An arginine stands out from the helical surface of our target, at a spot where both helices of a designed minibinder meet it. The target is a bacterial restriction endonuclease subunit S, and the binder has 87 residues. Every structure and binding effect here is a model prediction, with no experiment behind it.

Here is the target: MSHINDLLNRLCPEGVERRPIGDWADLVRGHSMPKTDFTTTGVGAIHYGQIYTYYGTWTTQTISHVAAETAARLAKVNPGDLIITNTSENLNDVGKAVAWLGPQQIVTGGHASVLKHSQDPKFLAYWFQTPDFALQKRSLATGTKVIDVSAANLTKISVPLPPLDVQRAIADILDTFAKLEAELEAELRSRRAQYRHYRDELFTFREREREREREMGDHG

And here is the starting binder: MSEEQRERWERIEELFERLVELALELKRSTRDDREEERRDDREDREDRAEERARRGKRQVKLTKELVGAAREGLRELTQSVFEFAFS

Folding the sequences together gives this model.
Amino acid sequence: MSHINDLLNRLCPEGVERRPIGDWADLVRGHSMPKTDFTTTGVGAIHYGQIYTYYGTWTTQTISHVAAETAARLAKVNPGDLIITNTSENLNDVGKAVAWLGPQQIVTGGHASVLKHSQDPKFLAYWFQTPDFALQKRSLATGTKVIDVSAANLTKISVPLPPLDVQRAIADILDTFAKLEAELEAELRSRRAQYRHYRDELFTFREREREREREMGDHG
Amino acid sequence: MSEEQRERWERIEELFERLVELALELKRSTRDDREEERRDDREDREDRAEERARRGKRQVKLTKELVGAAREGLRELTQSVFEFAFS
Repeated sequence: MSHINDLLNRLCPEGVERRPIGDWADLVRGHSMPKTDFTTTGVGAIHYGQIYTYYGTWTTQTISHVAAETAARLAKVNPGDLIITNTSENLNDVGKAVAWLGPQQIVTGGHASVLKHSQDPKFLAYWFQTPDFALQKRSLATGTKVIDVSAANLTKISVPLPPLDVQRAIADILDTFAKLEAELEAELRSRRAQYRHYRDELFTFREREREREREMGDHG
Repeated sequence: MSEEQRERWERIEELFERLVELALELKRSTRDDREEERRDDREDREDRAEERARRGKRQVKLTKELVGAAREGLRELTQSVFEFAFS
């Protein structure tokens, strides 16, 4: 664990440069993509609401699609791009990011911006989960009932950018633990199903025993 | 390294130790389930069914604790990595 601090001191002896997003990336605001545009097959699509409810830090697959004609008018998301939400009902959630790491170009809709960059996408996606980002977005968010952080305001966020090798090392460490958490969640679902099965077997056994006892008390 | 950073790393190490302990306990409980299945003909069938359900319930509890520890560990690690690197 202390090896990361030692690595940073060796590779970044004068510290890590912080740069506003606007200096090293482009943010492209998406266009309206209501859920009624979803199709069973087609071009992969990530709706901003799904970033809050379904996706984790990164993904290689989408749960939704749109027709190719519809996709043509929407913001394009290439492998390595991040999708960052611009709109939420609360400040803590706004600016949630997902890295797209699938092989195909997908699309996204309104209330989200596409971050186009040449950094490590997992490093950036994890960084957007930090208190550093949370503190900076607080001064840039607007609204009371519907909270918004515009693409223009997101470009003002300062991000620490170590060399790419360091970014990858940090992302690999964090991703190892994220995969462990995901595997344990799958294990939990499996254990719950097994328990329900055992519980149902016990109830069935007890019901059959009560029926057998009633049949043996046939004279009553 | 600040005292706050040192304390956070110690907490992360404790969470990993807890993860190992829980994983070993879950593994033992799972092995006990397999042993019970092999002894099916030796004991009262209701007692076996009830023990299986009770053990299954404990396995759910242990797995929930593992998920919680892993989630908290990831959150603490993420914060620590970026704090050490960039504060």

Each candidate mutates the parent sequence, meaning the best binder so far.

We begin with glutamate in place of Val60, glycine in place of Lys64 and phenylalanine in place of Thr78. The binder's predicted hold loosens. Glu60 forms a salt bridge with target Arg192 but gives up Arg191 and Tyr195, and Gly64 only grazes target Leu188. Those losses, and glycine's tendency to destabilize helices, may outweigh Phe78's added packing.

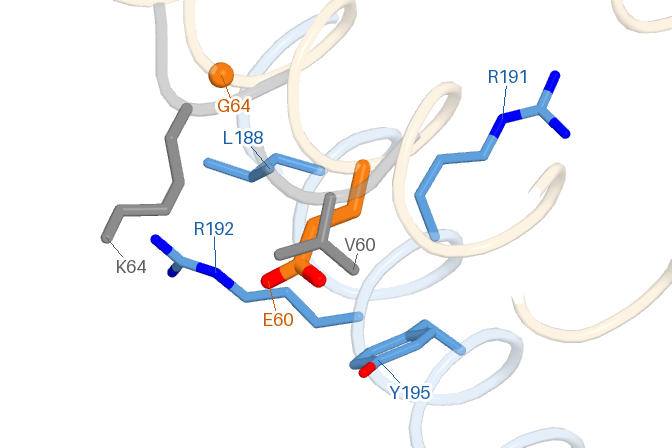
Glutamate and glycine in place of Val60 and Lys64, old side chains gray and new orange, with target Leu188, Arg191, Arg192 and Tyr195 blue. Only one of the repeated predictions is pictured each time, with dashes for its possible hydrogen bonds; some don't hold up in repeat predictions, and the text doesn't count them.

Glutamate in place of Thr30 is expected to leave affinity about intact. A hydrogen bond to target Arg191 becomes a salt bridge, but repulsion from target Glu187 may cancel the benefit.

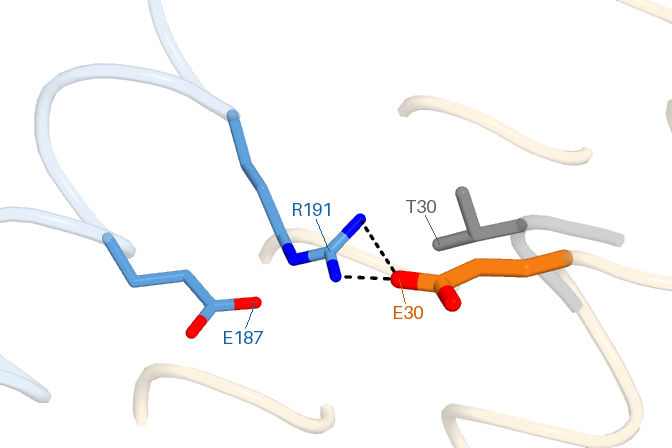
Glutamate in place of Thr30, with target Glu187 and Arg191.

Valine in place of Leu66 hardly alters computed affinity. The smaller side chain still reaches target Leu184.

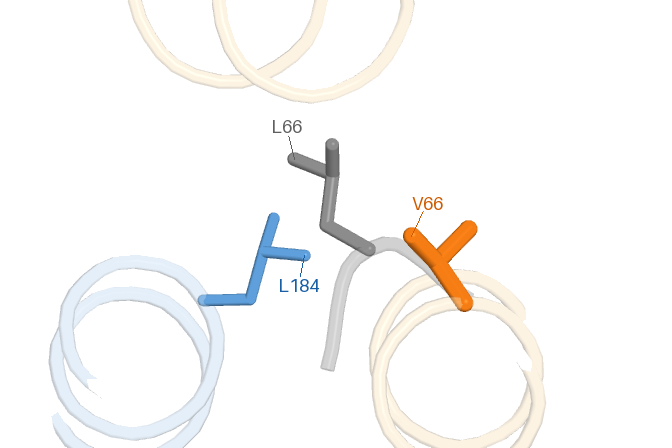
Valine in place of Leu66, with target Leu184.

With lysine in place of Arg71, the binder is predicted to associate about as readily as before. Lysine loses the salt bridge to target Glu181, yet still rests against it and pairs with target Glu185.

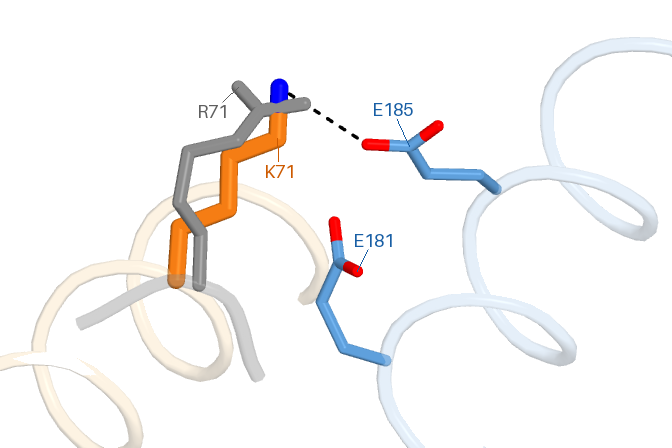
Lysine in place of Arg71, with target Glu181 and Glu185.

Methionine in place of Gln59 is predicted to give a comparable binder. It lies against target Arg191 without glutamine's hydrogen bond, suggesting that this bond is dispensable.

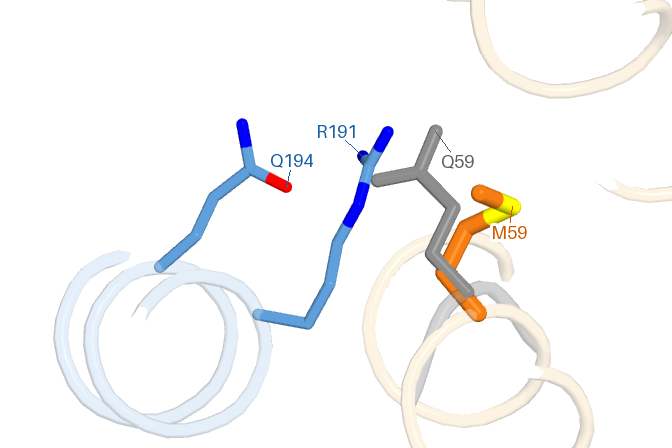
Methionine in place of Gln59, with target Arg191 and Gln194.

Now take leucine in place of both Ile12 and Lys57, and methionine in place of Lys64. The modelled hold loosens. Leu12 meets target Met1, Leu57 spreads from target Tyr195 to Leu202, and Met64 packs more widely while removing a positive charge near target Arg192. All that looks favorable, so the contacts don't explain the result.

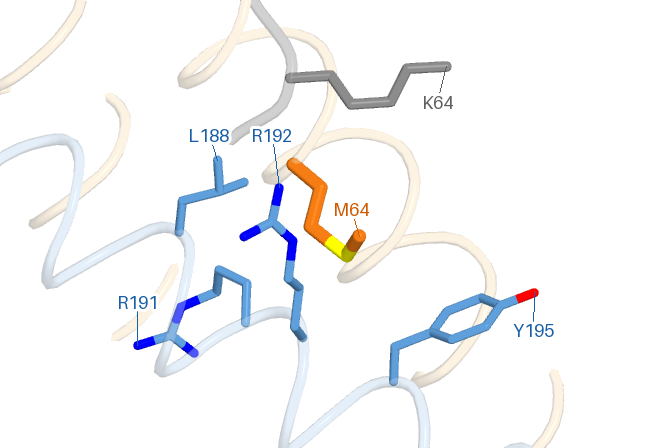
Methionine in place of Lys64, the old binder overlaid on the new pose, with target Leu188, Arg191, Arg192 and Tyr195.

Alanine in place of Leu26, with glutamate in place of Lys57, is expected to leave affinity much the same. Position 26 loses target Arg191, but binder Ala23 settles against target Leu180, perhaps compensating. Glu57 keeps target Tyr195 despite the reversed charge.

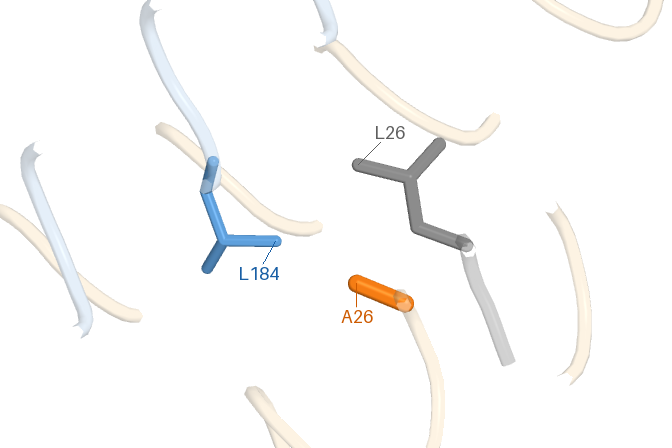
Alanine in place of Leu26, the old binder overlaid on the new pose, with target Leu184.

Still working from the starting binder, we have asparagine in place of Leu19, glutamine in place of Glu37 and arginine in place of Ala49. Together they increase predicted affinity, and this becomes the parent sequence. The old side chains scarcely reach the target. Now Asn19 meets its Phe177, Gln37 hydrogen bonds to its Gln194 and Tyr198, and Arg49 lies against its Phe205. Any of these could contribute, since none is tested alone.

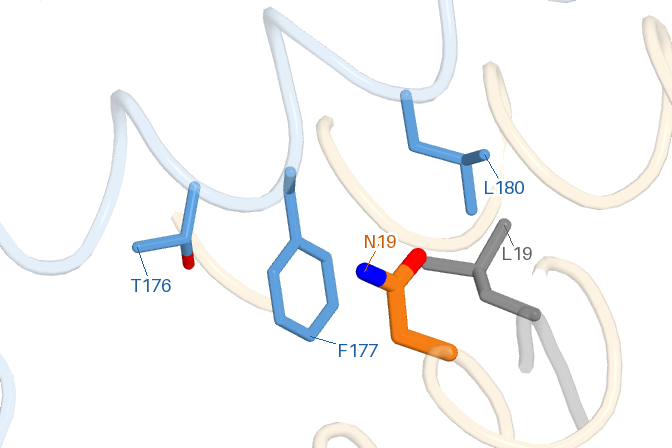
Asparagine in place of Leu19, the old binder overlaid on the new pose, with target Thr176, Phe177 and Leu180.

The next candidate has methionine in place of both Ala23 and Phe84, and tryptophan in place of Lys57. It is predicted to associate less readily. Met23 extends to target Glu183 and Leu184, but Trp57 adds no partner and Met84 lets go of target Leu8. Binder Leu15 and Phe16 also lose target Phe177 and Ile173, respectively, so lost hydrophobic packing may be the cost.

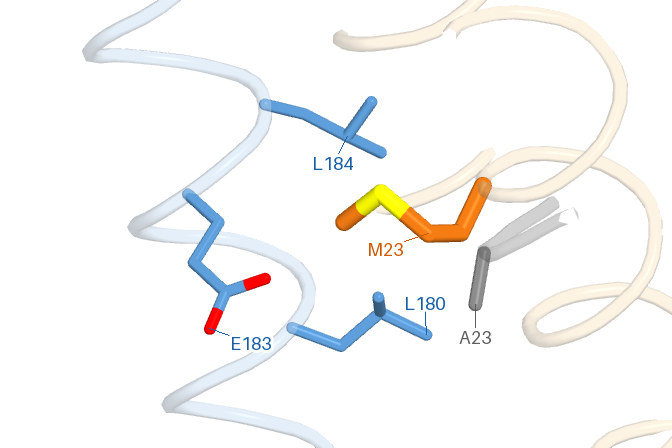
Methionine in place of Ala23, with target Leu180, Glu183 and Leu184.

Lysine in place of Gln79 is predicted to leave the binder essentially unchanged. Either side chain leans on target Pro131, which offers no charge to pair with.

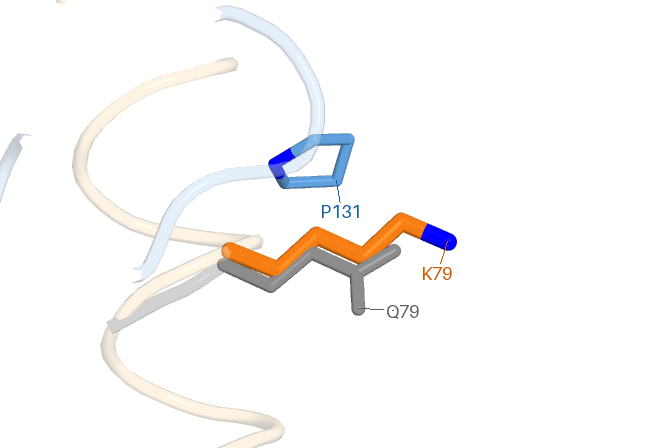
Lysine in place of Gln79, with target Pro131.

With tyrosine in place of Val67, the computed hold tightens, and the mutation joins the parent sequence. The ring keeps target Leu184 and Glu185 and exchanges Leu188 for Glu181. Its broader surface plausibly covers this stretch of helix better, even though binder Arg71 loses its salt bridge to target Glu185.

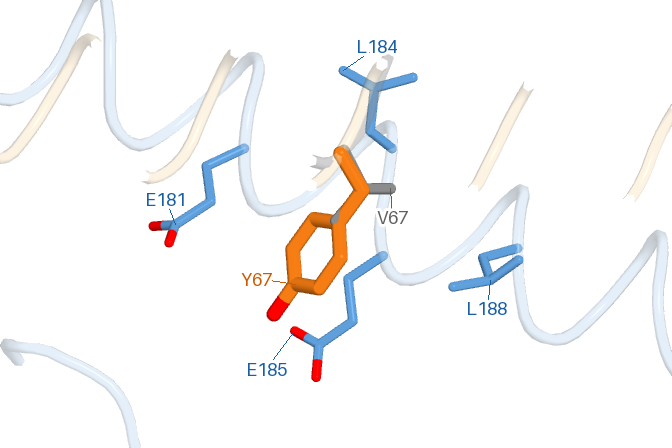
Tyrosine in place of Val67, with target Glu181, Leu184, Glu185 and Leu188.

Glutamine in place of Phe16 is expected to lower affinity. Phenylalanine spans the target's Ile4, Ile173 and Phe177, while glutamine retains only Phe177. A polar amide seems a poor match for this oily patch.

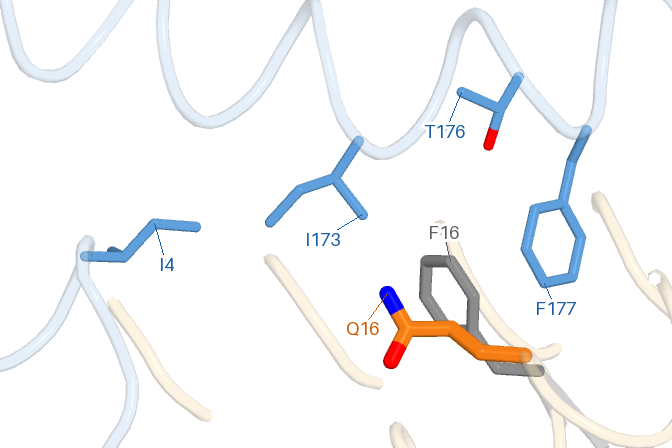
Glutamine in place of Phe16, with target Ile4, Ile173 and Phe177.

Consider aspartate in place of Glu50, phenylalanine in place of Lys57 and methionine in place of Val81. These hardly alter modelled affinity. Asp50 loses target Leu202 but preserves the salt bridge to Arg206, Phe57 stays on target Tyr195, and Met81 trades target Leu174 for Ile173, one hydrophobic neighbor for another.

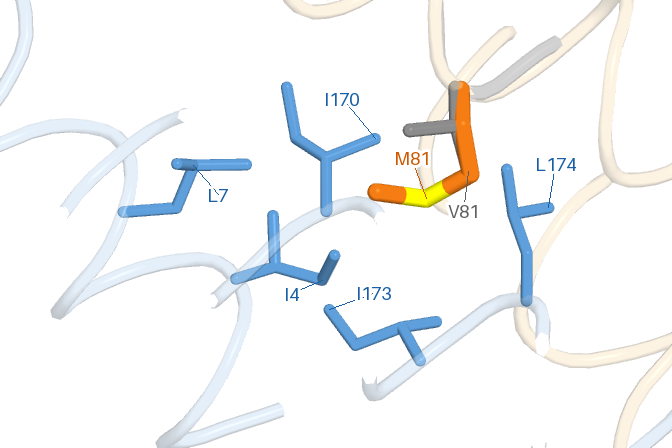
Methionine in place of Val81, with target Ile170, Ile173 and Leu174.

With leucine in place of Phe16, the binder is predicted to associate far less readily. Leucine merely brushes target Ile173 and loses Ile4 and Phe177. Hydrophobicity alone appears insufficient here, and the ring's reach and shape probably matter. Even glutamine keeps contact with target Phe177.

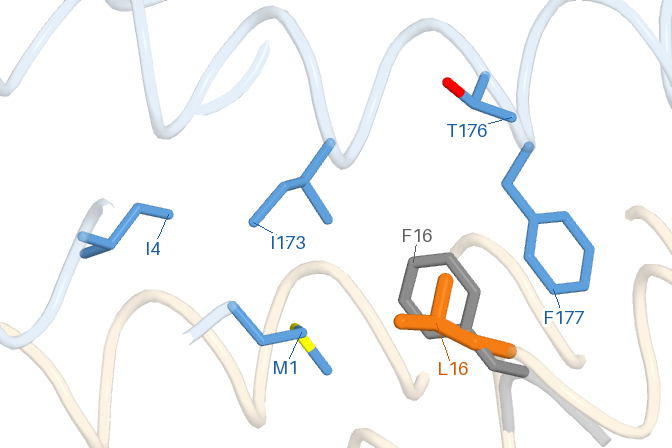
Leucine in place of Phe16, with target Ile4, Ile173 and Phe177.

Then come isoleucine in place of Phe16, aspartate in place of Gly73 and proline in place of Leu77. They are predicted to make a far poorer binder. No reliable bound arrangement emerges, so we can only reason from the parent sequence. The ring at position 16 disappears, a charge arrives near target Phe177, and helix-breaking proline replaces a leucine that touches target Leu174 and Phe177. We cannot separate their effects.

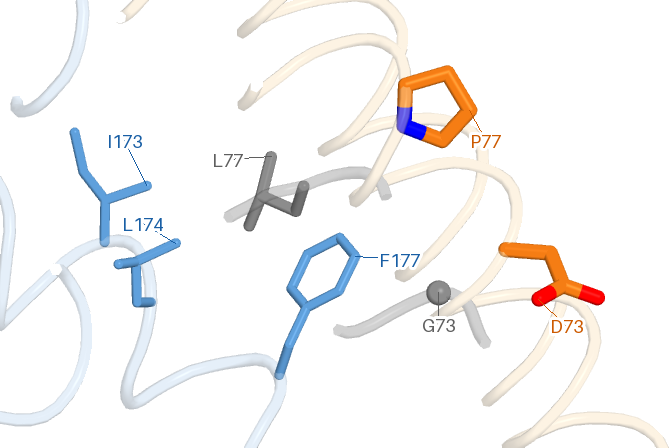
Aspartate and proline in place of Gly73 and Leu77, overlaid on the earlier pose, with target Ile173, Leu174 and Phe177.

With histidine in place of Asn19, phenylalanine in place of Leu26 and alanine in place of Arg71, the predicted hold is about unchanged. Both new rings pick up target Leu180, while position 71 loses its salt bridge to target Glu181 and binder Thr30 its hydrogen bond to target Arg191. Gains and losses may balance.

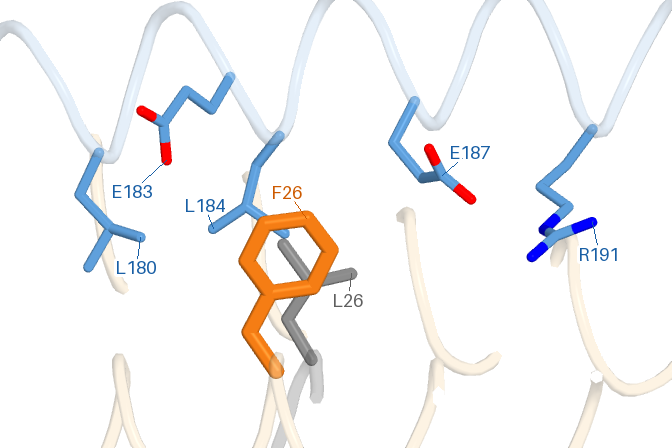
Phenylalanine in place of Leu26, with target Leu180, Leu184 and Glu187.

Arginine in place of Thr30, with lysine in place of Gln79, is expected to raise affinity, and both are kept. Arg30 exchanges the hydrogen bond to target Arg191 for salt bridges with target Glu183 and Glu187. Lys79 stays on target Pro131 and makes little difference alone in an earlier parent sequence, so arginine is the likelier contributor. It complements an acidic patch where glutamate at this position meets a like charge.

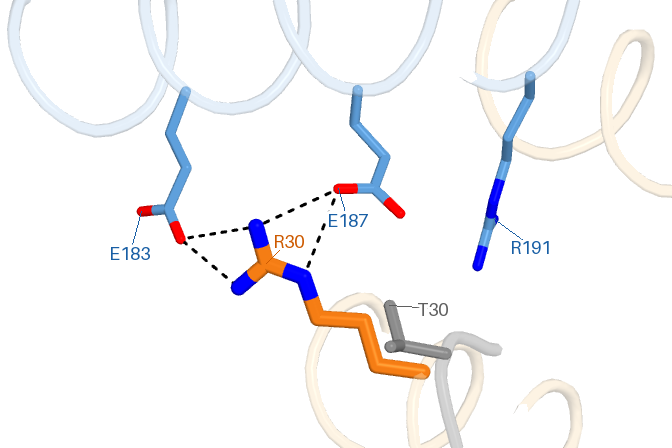
Arginine in place of Thr30, with target Glu183, Glu187 and Arg191.

That candidate is the best overall, predicted to bind far better than the start, with a confidently modelled interface. It carries Asn19, Arg30, Gln37, Arg49, Tyr67 and Lys79.

Here is its sequence: MSEEQRERWERIEELFERNVELALELKRSRRDDREEQRRDDREDREDRREERARRGKRQVKLTKELYGAAREGLRELTKSVFEFAFS

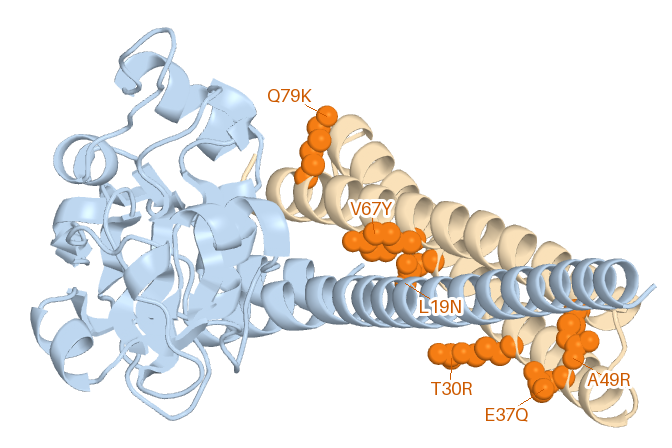
The whole final complex, target pale blue and binder pale orange, with side chains that differ from the start as orange spheres.

So what does this target want? The predictions favor phenylalanine at binder position 16 against target Ile173 and Phe177, tyrosine at 67 over target Glu181, Leu184 and Glu185, and probably arginine at 30 facing target Glu183 and Glu187. They favor binder Asn19, Gln37 and Arg49 as a group.

The modelled interface also rests on hydrophobic binder residues: Leu74 and Leu77 around target Leu174, and Phe82 and Phe86 around target Phe123 and Ile170, though none is tested individually. Binder positions 59, 66, 71 and 79 tolerate the replacements tried.

The predictions argue against removing the ring at position 16 and, less certainly, against introducing glycine or proline into the binder's second helix or a charge beside target Phe177. And extra packing alone is no reason to expect tighter binding.